Substitutions in a nanobody against a Halobellus Amphi-Trp domain-containing protein

The target was an Amphi-Trp domain-containing protein from Halobellus, possibly a single domain of it: MVAGDNGGADSTPEKDERPDADATSPTRIRSLAVTTTDVVDALEARVRRQRRIVLRVTPPFSGRMRARIHDAGVVDEADTEAGADHDAGHSAASPLSLPPERFVDAPPAYPTVDETEDELRASATTYTRERHQNRHREAVEAWREAVRERLVDSVTIPTETGPHTITVSYLS

Starting nanobody, numbered sequentially rather than by an antibody scheme: EVQLVESGGGLVQAGGSLRLSCAASGSISSAKEMGWYRQAPGKQRVVVASIFRSGSTDYSNSVKGRFTISRDNAKNTVYLQMNSLKPEDTAVYYCWLLSSSDAFYWGQGTQVTVSS

Computed backbone of the complex, before any changes:
């Protein structure tokens, strides 16, 4: 058989996991599933309120992983548990926190309430709070659509051994 | 192809401040992301702070409120202002850059030691 064969169970060396490195290393991840909504919501939360909202991947890591929106602004119990696990003799894998900016190419500026008020007051339409709220909602939805149009197909993350590129699949 | 040189590390007492600099050999204006990570003795490297092309920043919980990342595109330099330093901040700090073509670069690191 030509060199493409890893050999059966015996011949699939990738089954041999080193006890701590393979399971704890983000470099095991080849593809990442995430919803478009989670990416857009995370980015919006960061630009609106400056909260540390991320896309979180929970270990153990494997070739196909799922990222979910997570508020990383509080003490992360998974990080605490991983770092505090005395029984392992070394830290267990920490969750991977991915800033949403890595998933979006050059996102447009987020609309401000002052901008949409100024636009409404400059128009021929009489200002009301309800009209301002509606104008702002429309601006935010347009921003969210523009972000969706700029989602990337892969992300490159820094890891302990260098850069690692992950293919991204959107679950929509 | 891009070289990164860190400076500004050293020994400081707890509660003190240091400012790290990372000078790039070429333009940083188009970089998707630049940042700092650190490695304490016997520990894995962890990302400490990132700054994106848009100017948006991200910090780990352990340094948020104490560290500030900034960039000066005219000088091709990224900074990490570290305030209220703690002994657990002792590590080698590495600057890194992700180019617009997804090429990744990092420097040789600068030692920061915080004594109690």

All structures and binding changes here were predicted by a computational model, not observed experimentally.

The first variant, L98I/D102H in CDR3, scored far below the starting design, which remained the current lead. Binder L98 had rested against target T156, and binder D102 had grazed the same residue. The variant could not be placed reliably on the target, so there were no new contacts to explain the drop or assign it to either substitution.

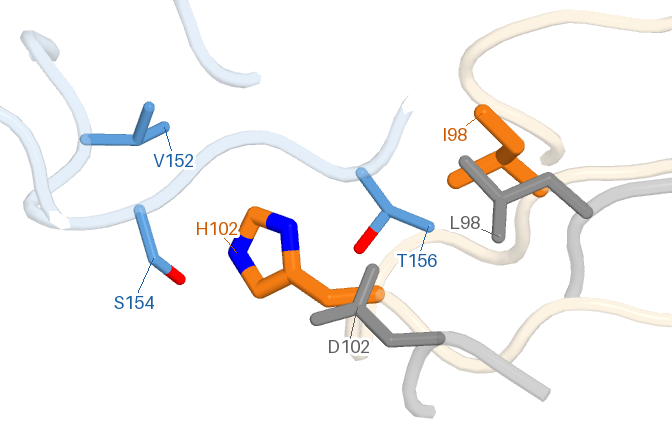
L98I/D102H near target V152, S154 and T156, with old side chains in gray, new ones in orange and target residues in blue. Only one of the repeated predictions is pictured each time, with dashes for its possible hydrogen bonds; the description keeps to bonds found in a majority of the models.

With S54N/L98K, predicted binding was improved, and this variant became the current lead. In CDR2, S54 had made no consistent contact, whereas N54 brushed target V47 and E101. In CDR3, lysine touched target T156 more lightly than leucine had. The binder also shifted, bringing its F104 against T156. This comparison alone could not credit either substitution.

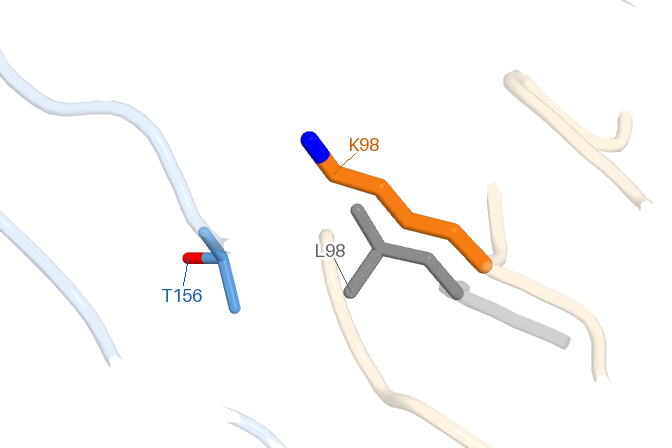
L98K beside target T156.

K98V/F104N, both in CDR3, was predicted to be severely damaging. V98 lost the faint contact with target T156. F104 had lain across target T156, P158 and P163, but asparagine kept only P163. As the binder moved, its framework residues V47 and W106 came off target P158 and G162, respectively. A small polar amide was probably a poor partner for these nonpolar proline rings, although the valine may have contributed.

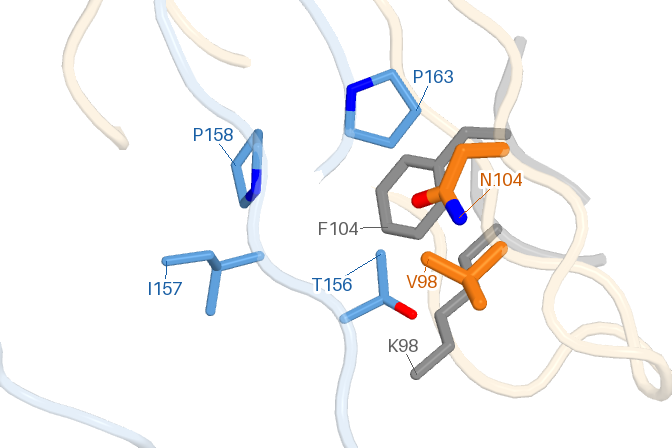
K98V/F104N with target T156, I157, P158 and P163.

The CDR2 pair R53S/T57E gave higher predicted affinity and was carried forward. R53 had lacked a stable partner, while S53 just reached target P107. Position 57 skimmed target R46 both before and after. The pose adjusted, and binder N54 settled against P107. Removing an arginine and adding a glutamate may have suited the positive charge of R46, but no new salt bridge appeared and the two effects were not separated.

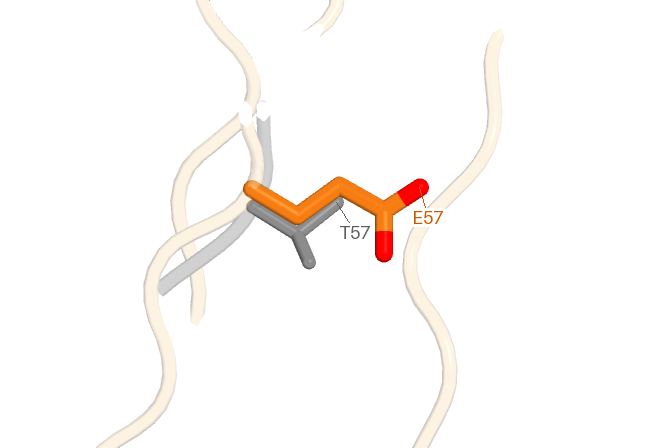
T57E, with no target residue near enough to be drawn.

F104L in CDR3 scored below the current lead. Leucine preserved the contacts with target T156 and P163 but gave up P158. In this setting, the smaller side chain apparently could not span the whole patch that the phenyl ring had covered.

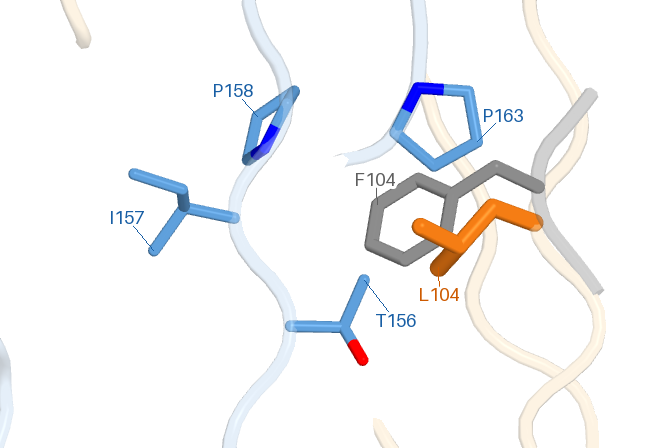
F104L with target T156, I157, P158 and P163.

For S56R/Y59F in CDR2, predicted binding was reduced. S56 had both packed against target E101 and hydrogen-bonded to it. Arginine lay against target V47 and E101, but lost the hydrogen bond and formed no salt bridge despite its complementary charge. Binder position 59 kept its backbone hydrogen bond to target R52, which did not need the tyrosine hydroxyl. That made S56R the likelier cause.

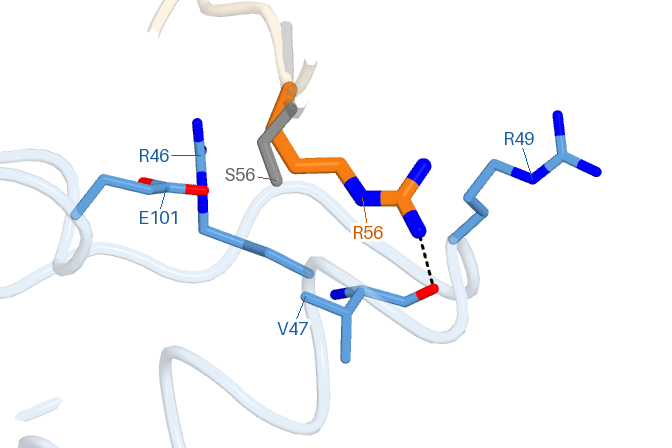
S56R with target R46, V47, R49 and E101.

S50R/S56L, also in CDR2, had lower predicted affinity than the current lead. S50 had only grazed target R102. R50 reached target P99 and formed a salt bridge with target E81, but put its positive charge near target R52 and R102. L56 traded the hydrogen bond to target E101 for packing against target R46 and V47. In the shifted pose, binder N61 gained a hydrogen bond to the backbone of target V75, while binder D58 and W106 left target P99 and P163, respectively. Charge repulsion and the lost contacts plausibly outweighed the additions.

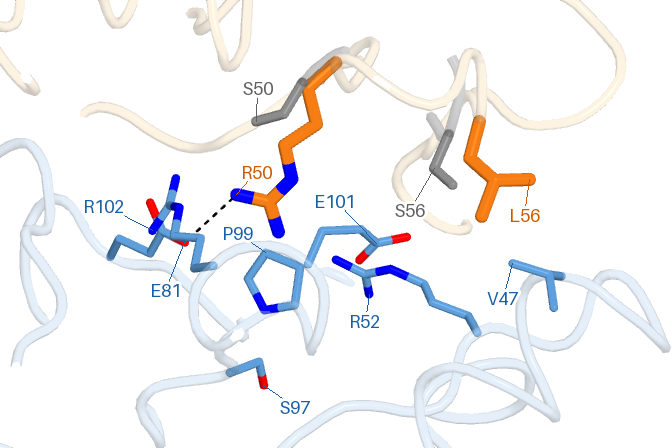
S50R/S56L with target V47, R52, E81, P99, E101 and R102.

On its own, S50Y was predicted to be damaging. Tyrosine replaced serine's slight contact with target R102 by packing against target P99, yet binder D58 again lost P99 and binder W106 again lost target P163. Since arginine and tyrosine came with the same two losses, bulk at this CDR2 position may have displaced existing contacts regardless of charge.

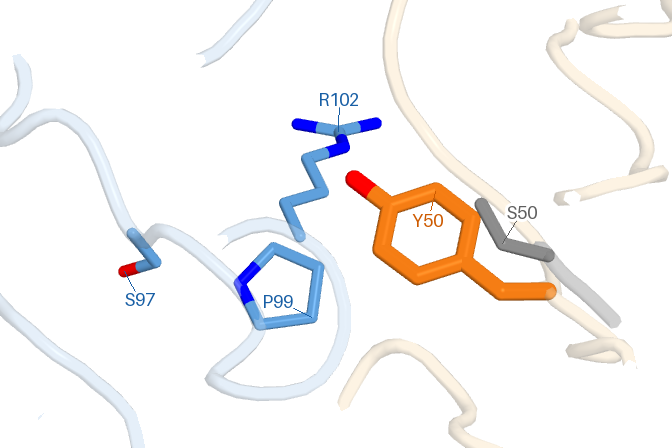
S50Y with target S97, P99 and R102.

N54D/S56A in CDR2 scored far below the current lead. N54 had sat firmly against target P107, which aspartate hardly reached. Alanine, lacking serine's hydroxyl, lost the hydrogen bond to target E101 and most of the packing there. A new negative charge near that glutamate may have added to the cost.

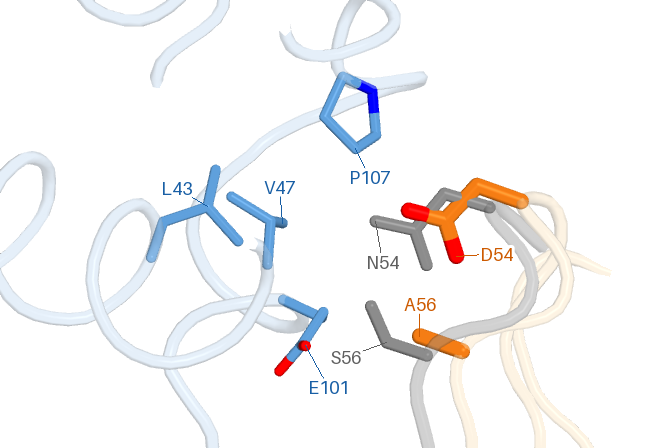
N54D/S56A with target L43, V47, E101 and P107.

K98L, a return to the original CDR3 residue, was predicted to be advantageous and was kept. Leucine restored packing against target T156, where lysine had made only glancing contact, although the pose shifted and binder W106 lost target P163. A nonpolar side chain probably suited the threonine's methyl group better. This also suggested that S54N had driven the earlier S54N/L98K gain, though CDR2 had changed in the meantime.

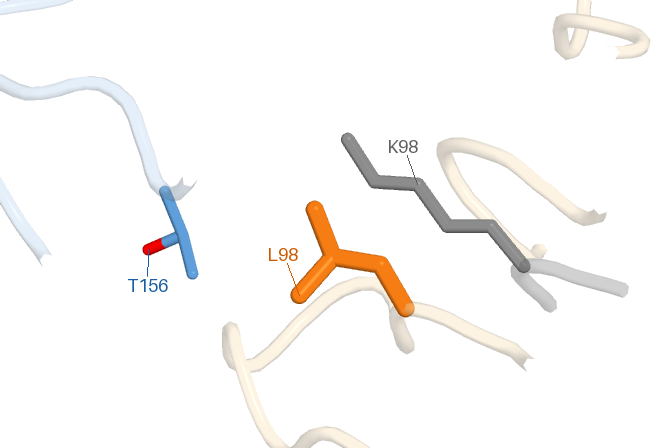
K98L beside target T156.

With S53Y in CDR2, predicted binding was sharply reduced. Serine had lightly touched target A106 and P107. Tyrosine hydrogen-bonded to the backbone of target E101 and V104 and packed against E101 and P107. However, the binder moved: its N54 lost P107, its D58 lost packing against target R46, and its Q44 lost a hydrogen bond to target E160. The large ring seemed to win local contacts at the expense of the wider fit.

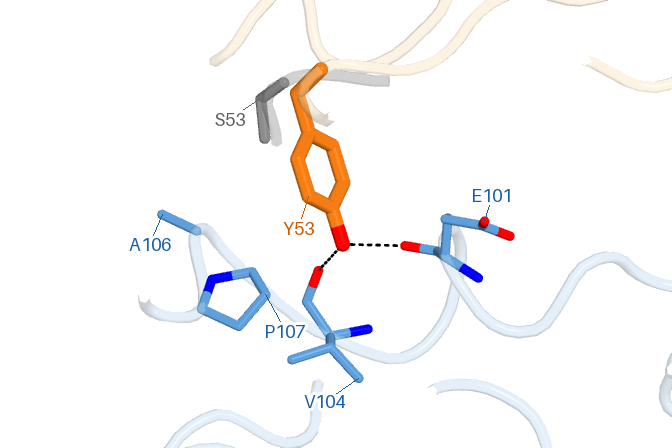
S53Y with target E101, V104, A106 and P107.

F52I/E57D, another CDR2 pair, scored far below the current lead. F52 had covered target P99 and E101, and E57 had made a backbone hydrogen bond to target R46. No dependable binding arrangement emerged for the variant. Losing an aromatic face against proline was a plausible cause, but there were no new contacts to support that, and the shorter acid could not be ruled out.

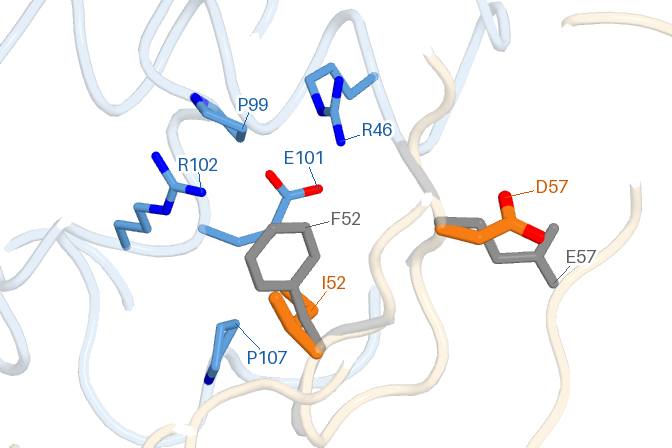
F52I/E57D laid onto the earlier design's pose, with target R46, P99, E101, R102 and P107.

Predicted affinity was lower for F104H in CDR3. Histidine contacted target P158 and P163, just as phenylalanine had in the current lead, so its own contacts did not explain the result. The pose changed, however. Binder W106 gained P158, binder V47 lost it, and binder Q44 lost its hydrogen bond to target E160. The more polar ring may also have been a poorer match for the prolines.

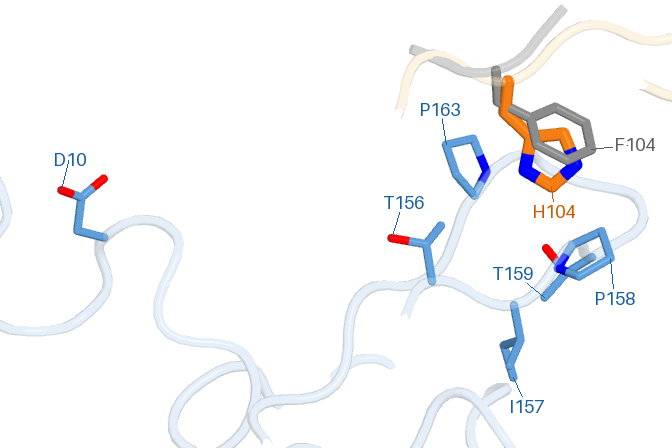
F104H with target T156, I157, P158, T159 and P163.

W96V/F104L in CDR3 scored above the current lead and replaced it. Valine kept little of tryptophan's contact with target P158, while L104 covered P158 and P163, as phenylalanine had, and added target G162. In the new pose, binder R45 packed against target E160, binder D102 met target T156, and binder W106 hydrogen-bonded to the backbone of target T159. In exchange, binder Q44, V47 and D58 lost contacts with target E160, P158 and P99, respectively. F104L alone had been unfavorable, so trimming W96 may have let leucine seat differently. However, binder position 98 had also changed from lysine to leucine between those tests, so W96V could not take sole credit.

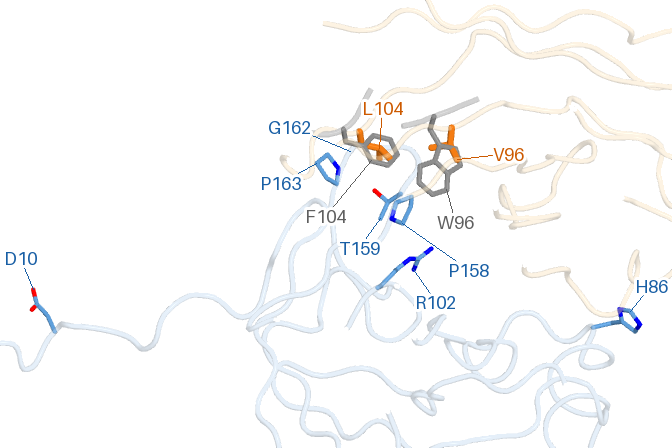
W96V/F104L with target residues including P158, T159, G162 and P163.

N54W/S56Q in CDR2 was predicted to be strongly damaging. Tryptophan kept asparagine's contact with target P107 and added target E101 and A106. Glutamine still lay against E101, but without serine's hydrogen bond. The binder shifted, and its W106 came away from target E160. The missing bond and the extra bulk were both plausible causes.

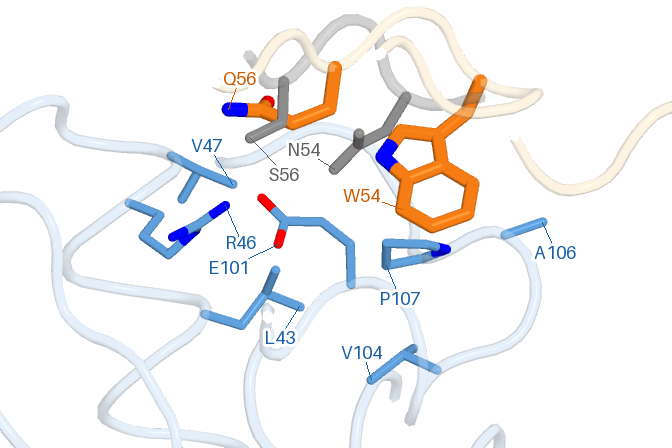
N54W/S56Q with target V47, E101, V104, A106 and P107.

The best design overall was the W96V/F104L variant, carrying R53S/S54N/T57E/W96V/F104L relative to the start. It scored far above the starting nanobody, and its interface was predicted with confidence.

Its sequence was: EVQLVESGGGLVQAGGSLRLSCAASGSISSAKEMGWYRQAPGKQRVVVASIFSNGSEDYSNSVKGRFTISRDNAKNTVYLQMNSLKPEDTAVYYCVLLSSSDALYWGQGTQVTVSS

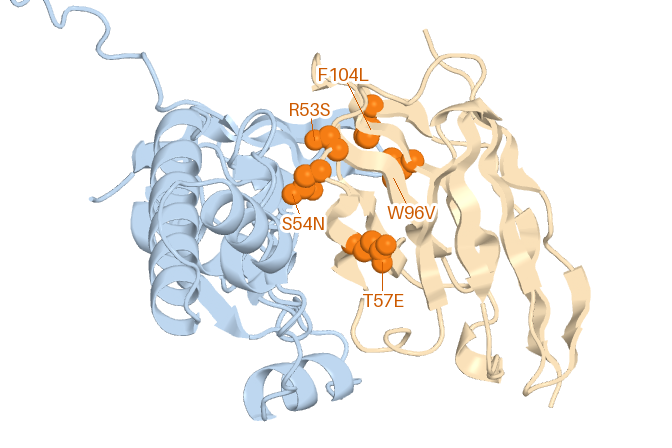
The whole final complex, with the target in pale blue, the binder in pale orange and the side chains that differ from the start as orange spheres.

Taken together, the predictions favored a binder that matched the target's charges and covered its prolines. Binder E33 paired with target R102, binder D58 with target R46 and R52, and binder R45 with target E160. Binder Y59, N61 and W106 added hydrogen bonds involving backbone atoms. Of these positions only 59 was varied, so their importance was inferred from the modelled contacts.

In CDR2, the predictions favored aromatic F52 against target P99, neutral N54 against target P107, and the small hydroxyl side chain of S56 bonded to target E101. Every variant that replaced S56 lost that bond and scored lower, although each carried a second substitution. Small residues were preferred at binder positions 50 and 53. In CDR3, the predictions favored leucine at 98 against target T156, with binder D102 hydrogen-bonded to the same threonine, and a hydrophobic residue at 104 over target P158 and P163. Phenylalanine did best there alongside W96, while leucine worked alongside V96 and L98. They disfavored polar residues at 104, positive charge at 50 near the target's arginines, and bulky CDR2 substitutions that added local contacts while dislodging others.